Q: The target is a CENP-V/GFA domain-containing protein from Xanthomonadales, possibly a single domain of it: MALSLRCECGQVEGTVEAGHAYTRASCYCRDCQAYARWLDKPGLTDAHGGTDIVAMNPQAVRITSGAERVSCMSLTDKGLLRWYASCCRTPLGNTPRDGNTAYVGLVAVALSPSKAVDDAFGPAGRTRINVKSAQGEVKPTPLAFVVDGLRIFGGIIGSKLRRQPPSLFFDANGQSIRTPEVLAESERASLYDRD

The starting design is an 84-residue minibinder: GRRELAELLIRQMRIFLDIMFSDEPEERERFLAVFERAMERIAEDPGNARAFLQPLPEEFPGLLDPRFYELLFDFIERLFRRAA

Modelled complex:
């Protein structure tokens, strides 16, 4: 089953093969909330500050047009790489800095159509992580965490054992296709202090 | 070999913790230090893998669900058995 990855203005497009997702999770961590504030767009988080993420093997995802509009930032020099469409600041996905790790957290606002996303990955919020940082109360999901966390860990290990090549946002040498813009300390601090 | 597997598991555990527990940097580092010691000992004596893993739930009982620890330990044991 194929889904579309698409920025809000339509200049960045891609395809997602649904069969290789590890999980769909809402992440309430401070970094995800700060990133949403940096993007400064409506509709990026739920009412409790959570970002809806589809974690998957990056080999199932391809950018088919508009790759020149894909930009990269990170909140710190050691944090996740955060990939977005520069034309409209639509978040696309987040990756570790190691291009040989088979993980991309696609941001579900960029996935369409919404019904196909729910059909393929289940409804938003079945796994909730970092809930202590949520705005208001969000209950943790311990059983879903067990299953879905092991899918992520096992998938990353399996890809390393198979020597899966880098893909999506990384070249064949494992280098990111963009140099990330790392936020200055003062800009970063203002994004975390908006409680 | 077993040492290469241990090094791989240590690196991938760090990445996993960074993804799933991004709000708890000090606890992640403490967990990872204990995990690293366990992996090194298992590489030298894989028949005692569960004994070397027991400090994780004992020192970090709230970090991961007990069912996660059990499934993780089974997975690690199977990997080292196949690497032998």
């Amino acid at each position: 089953m194929a889904l579309s990855l698409r920025c809000e203005c339509g200049q960045v497009e891609g395809t997602v093969e649904a069969g290789h997702a590890y999980t769909r999770a809402s992440c309430y961590c401070r970094d995800c909330q700060a990133y949403a504030r940096w993007l400064d767009k409506p509709g990026l988080t739920d009412a409790h500050g959570g970002t809806d993420i589809v974690a998957m093997n990056p080999q199932a995802v391809r950018i088919t047009s508009g790759a020149e509009r894909v930009s990269c930032m990170s909140l710190t020099d050691k944090g996740l790489l955060r990939w977005y469409a520069s034309c409209c600041r639509t978040p696309l996905g987040n990756t570790p800095r190691d291009g040989n790790t088979a993980y991309v957290g696609l941001v579900a606002v960029a996935l369409s159509p919404s019904k196909a996303v729910d059909d393929a990955f289940g409804p938003a919020g079945r796994t909730r992580i970092n809930v202590k940082s949520a705005q208001g109360e969000v209950k943790p999901t311990p059983l879903a965490f067990v299953v879905d966390g092991l899918r992520i860990f096992g998938g990353i290990i399996g890809s390393k054992l198979r020597r899966q090549p880098p893909s999506l946002f990384f070249d064949a040498n494992g280098q990111s296709i963009r140099t990330p813009e790392v936020l200055a300390e003062s800009e970063r601090a203002s994004l975390y202090d908006r409680d | 070999g077993r040492r290469e597997l241990a090094e791989l598991l240590i690196r991938q555990m760090r990445i996993f913790l960074d993804i799933m527990f991004s709000d708890e940097p000090e606890e992640r580092e403490r967990f990872l230090a204990v995990f690293e010691r366990a992996m090194e000992r298992i590489a030298e004596d894989p028949g005692n893998a569960r004994a070397f893993l027991q400090p994780l739930p004992e020192e970090f009982p709230g970090l991961l669900d007990p069912r996660f620890y059990e499934l993780l330990f089974d997975f690690i044991e199977r990997l080292f058995r196949r690497a032998a």

Where do they meet?

A: The binder's first and fourth helices lie against a largely hydrophobic, helical stretch of the target, from Pro142 to Leu161. The end of the first helix and the loop after it reach target Cys29, Arg30, Asn130 and Ser133. All structures and binding outcomes here are computational estimates, and none has been measured. Each design mutates the incumbent, the best binder so far, and is compared with it.

Q: Binder Leu72, in the fourth helix, rests on target Phe153. What does L72V do?

A: Predicted affinity falls sharply. Valine makes no steady target contact, probably because it is too short to reach the ring. The starting design stays the incumbent.

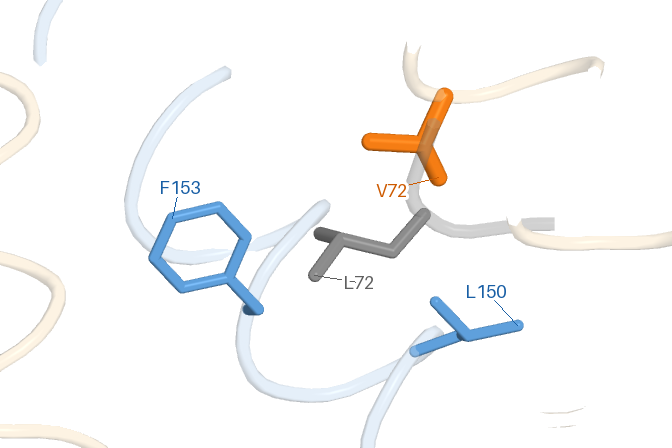
L72V near target Leu150 and Phe153, with the old side chain gray, the new one orange and target residues blue. Dashes in these pictures mark polar contacts in a single prediction; the description keeps to bonds found in a majority of the models.

Q: What about D65E, where the binder's loop aspartate touches target Val146?

A: The prediction hardly moves. Glutamate keeps Val146 and also reaches target Pro142, to no evident benefit, so Asp65 stays.

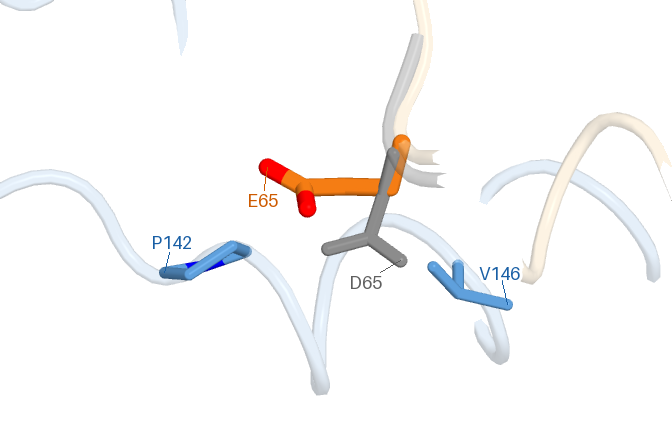
D65E beside target Pro142 and Val146.

Q: Leu79, in the binder's fourth helix, only grazes target Ile157 and Leu161. And L79F?

A: It is predicted to diminish binding and is dropped. The ring settles on Ile157, but binder Gln12 loses target Lys160 and binder Leu64 loses target Phe145. The added bulk may shift how the helices sit.

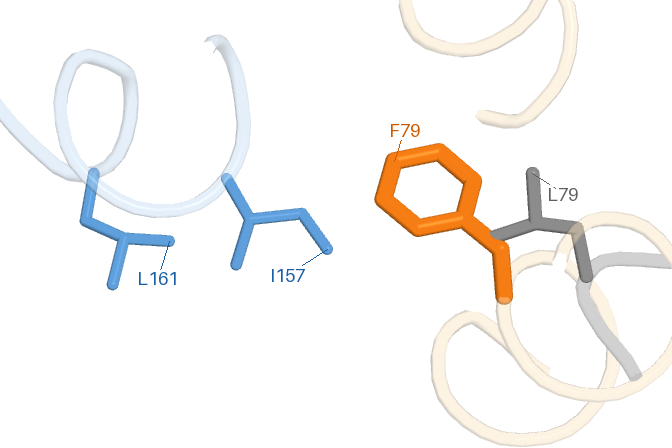
L79F beside target Ile157 and Leu161.

Q: Binder loop residue Asp23 touches target Cys29 and Arg30, hydrogen-bonding to the Arg30 backbone and to target Ser133. How does D23V fare?

A: It comes out behind in the prediction. Valine holds no steady contact, and its side chain cannot hydrogen-bond, which likely explains the loss. Asp23 stays.

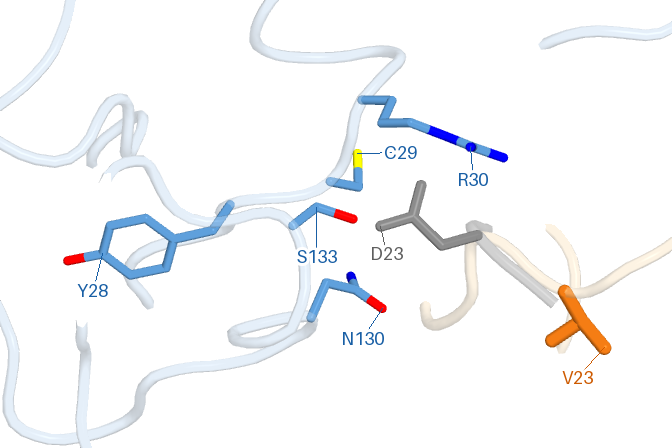
D23V among target Cys29, Arg30, Asn130 and Ser133.

Q: Gln12, in the binder's first helix, lies against target Ile156, Ile157 and Lys160, while Pro57, in the third, has no steady contact. What follows from Q12E with P57A?

A: Predicted affinity rises, and this becomes the incumbent. Glu12 keeps those contacts and adds a salt bridge to Lys160 and a hydrogen bond to target Thr101, despite the like charge of target Asp98 nearby. Ala57 stays off the interface. The new polar bonds are a plausible cause, but neither mutation is tested alone.

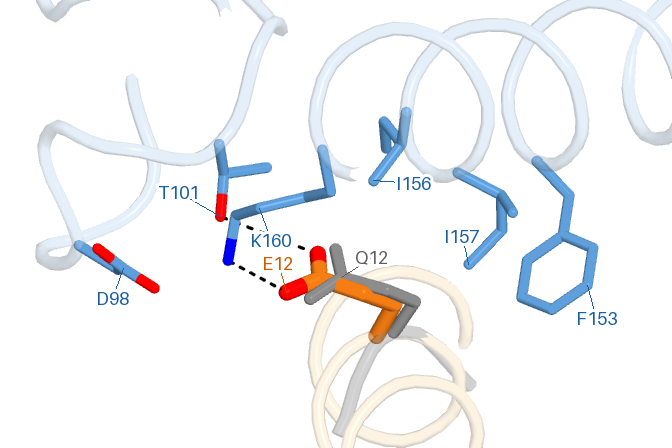
Q12E among target Asp98, Thr101, Ile156, Ile157 and Lys160.

Q: Leu5, early in the binder's first helix, just brushes target Leu161. What happens with L5A?

A: The design lands far behind in the prediction and is discarded. Alanine has no steady contact, binder Leu8 loses Leu161, and binder Met20 loses target Ile152. Leucine's faint contact hardly explains so large a drop; it may support the binder's own packing.

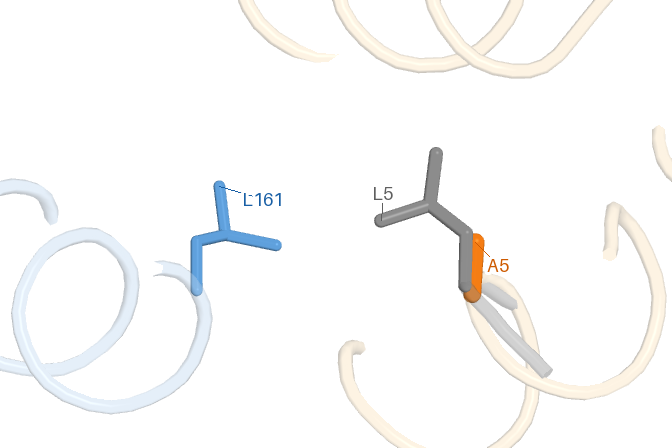
L5A near target Leu161.

Q: How about L5F with L79R? The binder's leucines both skim target Leu161, and Leu79 also skims Ile157.

A: The pair is predicted to diminish binding, so both leucines stay. Phe5 rests on Leu161, while Arg79 finds no steady partner. A charge may suit this hydrophobic edge poorly, though either mutation could be responsible.

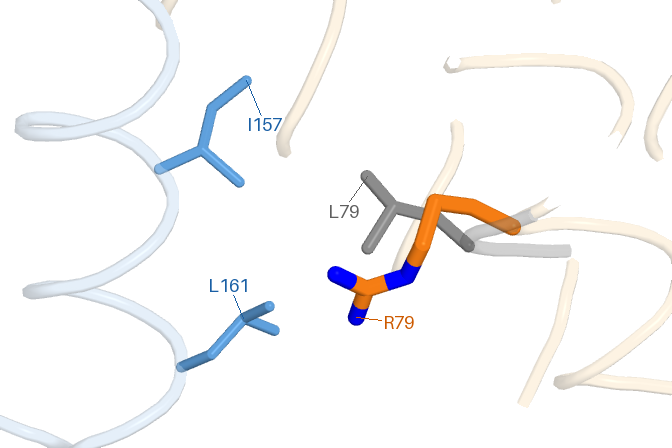
L79R near target Ile157 and Leu161.

Q: Binder Asp23 touches target Cys29 and bonds to Arg30 and Ser133. Phe68, in the fourth helix, covers target Val146, Gly149 and Leu150. What of D23N with F68I?

A: Predicted affinity falls steeply, and the incumbent stands. Asn23 preserves both hydrogen bonds and adds contact with target Asn130, whereas Ile68 retains only Val146. That suggests the missing ring is costly, although the lost charge at 23 may matter too.

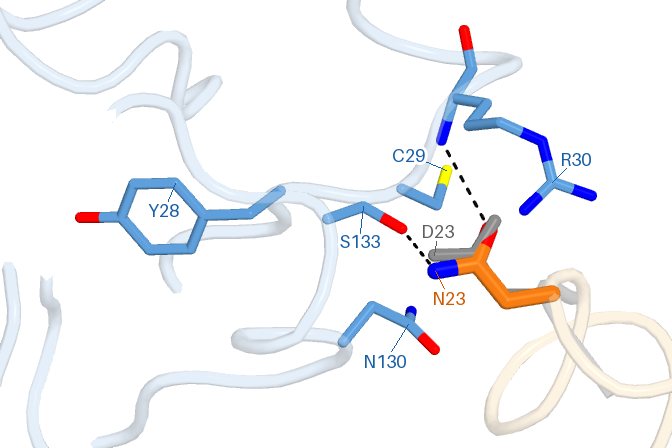
D23N among target Cys29, Arg30, Asn130 and Ser133.

Q: Leu8, in the binder's first helix, contacts target Lys160 and Leu161. What does L8Q do?

A: It is predicted to diminish binding greatly and is not kept. Glutamine holds Lys160 but loses Leu161, and binder Glu12 no longer lies against Lys160. A polar amide seems a poor substitute for leucine on this greasy patch.

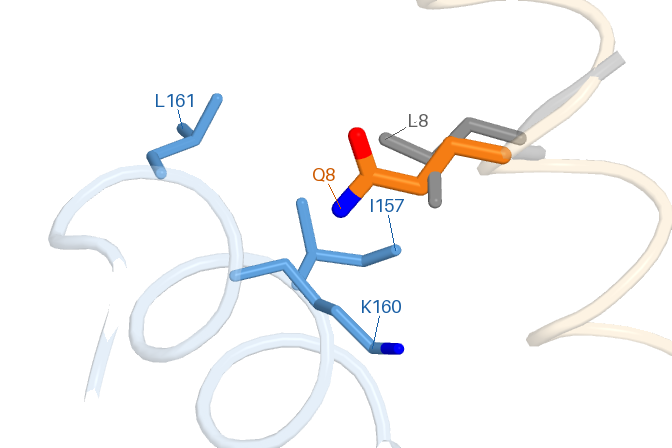
L8Q beside target Ile157, Lys160 and Leu161.

Q: And L8E with L9H? Binder Leu8 meets target Lys160 and Leu161, and Leu9 meets target Phe153 and Ile157.

A: This comes out far behind in the prediction, so both leucines remain. Glu8 keeps only Lys160, with no salt bridge, and His9 keeps only Ile157. Binder Phe75 also loses Phe153. The result fits a preference for hydrophobic side chains here, without separating the two mutations.

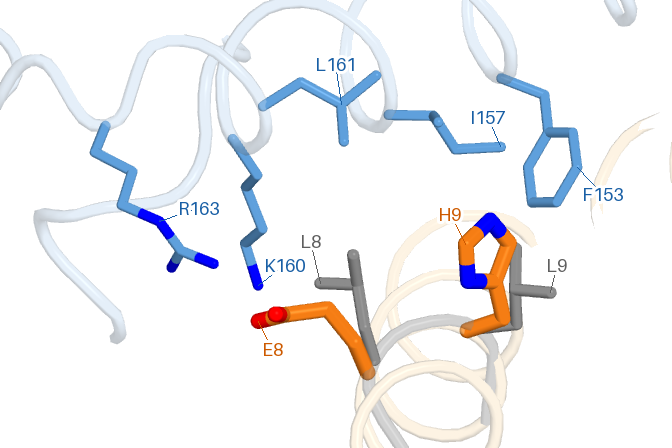
L8E and L9H near target Phe153, Ile157, Lys160 and Leu161.

Q: Binder Glu12 bonds to target Thr101 and Lys160 and touches Ile156 and Ile157; binder Leu79 grazes Ile157 and Leu161. How does E12T with L79Y do?

A: Predicted affinity falls, and neither is carried forward. Thr12 touches target Phe153, Ile156 and Ile157 but gives up the salt bridge and hydrogen bond. Tyr79 lies on Ile157 and Leu161. Both may cost something, since a ring at 79 also trails on its own.

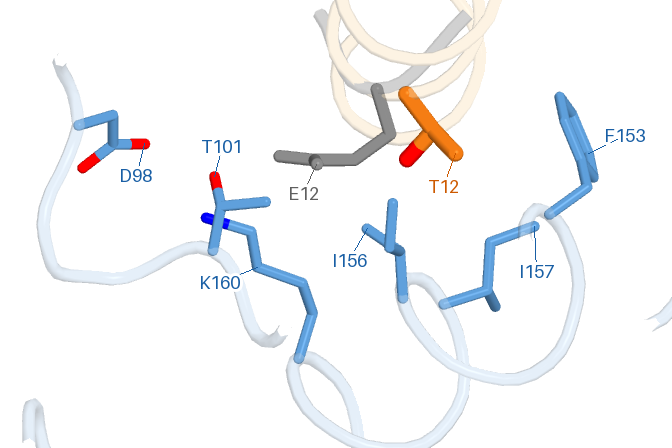
E12T among target Thr101, Phe153, Ile156, Ile157 and Lys160.

Q: Binder Asp65 still touches target Val146. What about D65H?

A: It is predicted to boost binding and becomes the incumbent. Histidine contacts target Leu143 as well as Val146. Since glutamate makes no real difference here, a largely neutral ring may suit this nonpolar surface better than either acid.

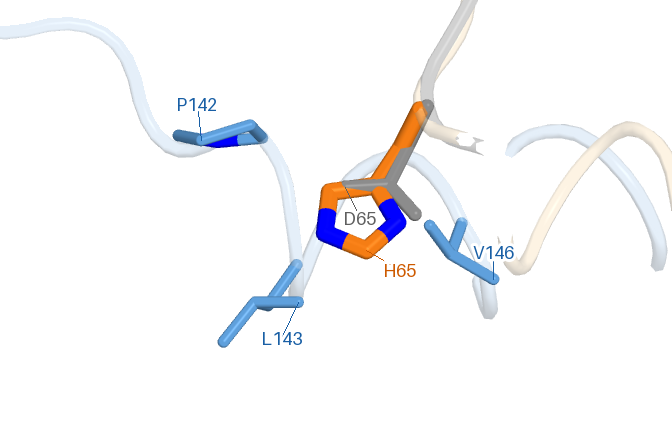
D65H beside target Pro142, Leu143 and Val146.

Q: Ile15, in the binder's first helix, sits on target Pro96 and Thr101. What does I15F bring?

A: It comes out ahead in the prediction and takes over as incumbent. Phenylalanine keeps both contacts and extends to target Leu80, Tyr103 and Ile156. Binder Ile19 also gains Leu80 and a backbone hydrogen bond to target Asn130. The ring probably fills space that isoleucine leaves open.

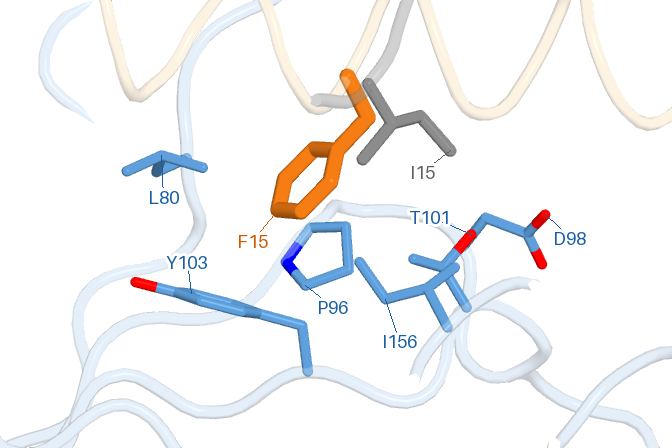
I15F among target Leu80, Pro96, Thr101, Tyr103 and Ile156.

Q: Asp18, on the same binder helix, has no steady target contact. And D18Q?

A: Predicted affinity is essentially unchanged, so Asp18 stays. Glutamine only brushes target Lys78, Gly79 and Leu80. Binder Glu12 loses its salt bridge and His65 loses target Leu143, so neither contact looks decisive alone.

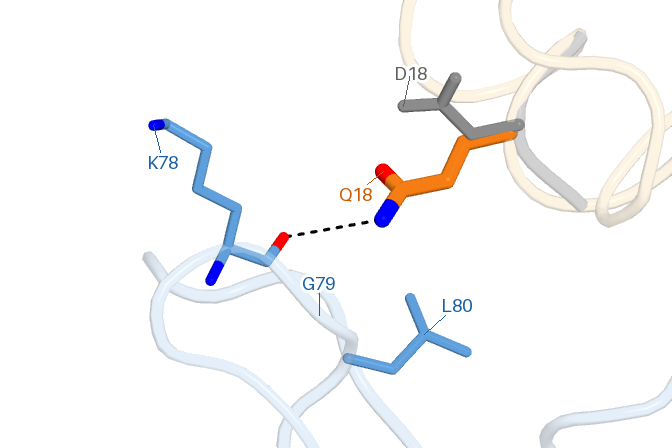
D18Q near target Lys78, Gly79 and Leu80.

Q: In the binder's loops, Ser22 touches target Cys29 and makes a backbone hydrogen bond to Asn130, while Leu64 touches target Phe145. What about S22A with L64F?

A: The prediction is about level, and the incumbent holds. Ala22 keeps both interactions, which apparently need no hydroxyl. Phe64 meets Phe145 as leucine does, while binder Phe16 gains that contact and binder Phe21 loses it.

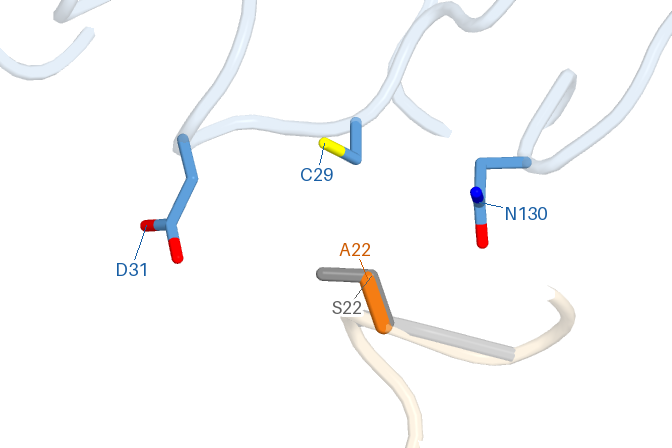
S22A near target Cys29, Asp31 and Asn130.

Q: Met20, in the binder's first helix, contacts target Ile129 and Phe145; binder Phe68 spans target Phe145, Val146, Gly149 and Leu150. How does M20N with F68T fare?

A: It is predicted to diminish binding and is set aside. Asn20 keeps only Phe145, and Thr68 scarcely reaches Val146. Binder Ser22 and Asp23 lose target Cys29, and Asp23 loses its bond to Arg30. Smaller, polar side chains likely leave the hydrophobic surface underfilled, though their shares are unclear.

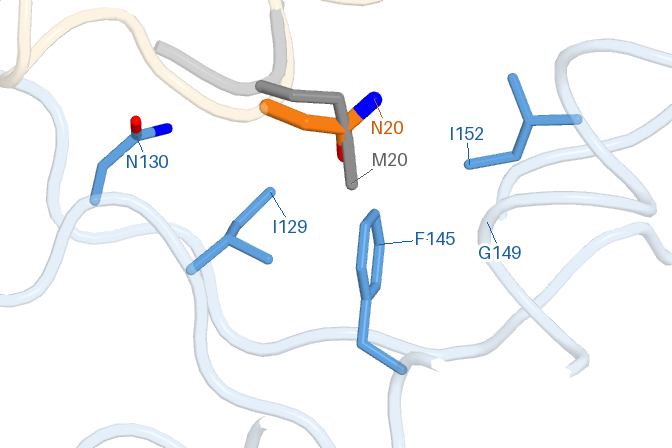
M20N near target Ile129, Asn130, Phe145 and Ile152.

Q: What about S22A with I42A? Binder Ser22 meets target Cys29 and Asn130, and Ile42, in the second helix, has no steady target contact.

A: Predicted affinity holds roughly steady, and neither is adopted. Ala22 again keeps serine's interactions, and Ala42 stays clear of the target. The Glu12 salt bridge disappears with little apparent cost.

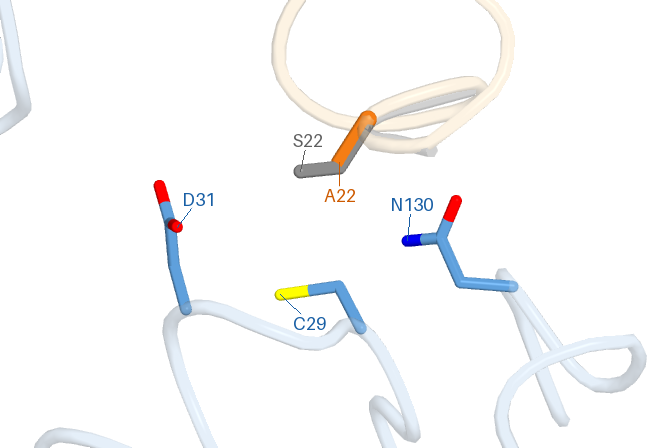
S22A beside target Cys29, Asp31 and Asn130.

Q: Phe75, in the binder's fourth helix, lies on target Phe153, Gly154 and Ile157. What does F75Y do?

A: It ties with the incumbent in the prediction, near enough, and Phe75 stays. Tyrosine makes the same contacts, so the ring appears to do the work and the hydroxyl is merely tolerated.

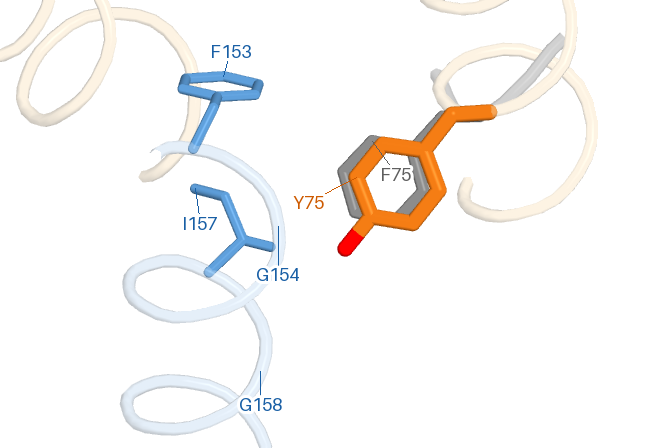
F75Y beside target Phe153, Gly154 and Ile157.

Q: Which design is best overall?

A: The one carrying Q12E, P57A, D65H and I15F. It comes out far ahead of the start in the prediction, with a confidently modelled interface.

Its sequence is: GRRELAELLIREMRFFLDIMFSDEPEERERFLAVFERAMERIAEDPGNARAFLQPLAEEFPGLLHPRFYELLFDFIERLFRRAA

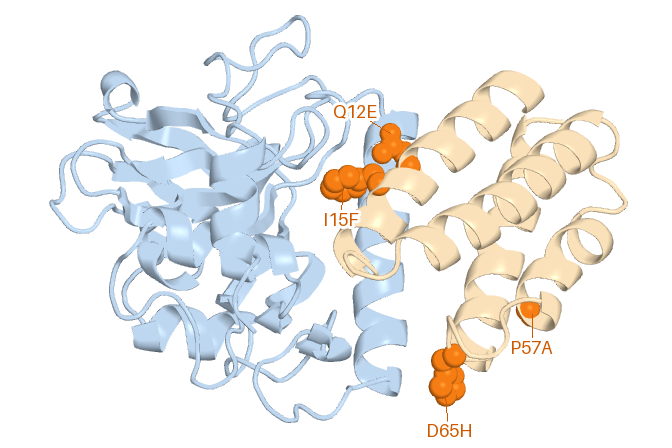
The whole final complex, with the target pale blue, the binder pale orange and side chains that differ from the start as orange spheres.

Q: So what does this target want from a binder?

A: The predictions favor broad hydrophobic cover of the target's Phe145 to Leu161 stretch. On the binder, that means leucine at 5, 8 and 72 and an aromatic ring at 75. Leu9, Met20 and Phe68 also seem worth keeping, though they are changed only in pairs, and Met13 and Phe16 sit on target Phe153 untested. Phenylalanine is favored at 15, facing target Pro96 and Tyr103, and histidine at 65, facing Leu143 and Val146.

The favored polar residues have partners: Asp23 with the target's Arg30 backbone and Ser133, and probably Glu12 with target Thr101 and Lys160. Binder positions 18, 22, 42 and 64 appear tolerant of the changes tried. The predictions argue against shortening the leucines at 5 and 72, putting polar groups at 8, removing hydrogen bonding at 23, or enlarging Leu79, where extra contact brings no gain.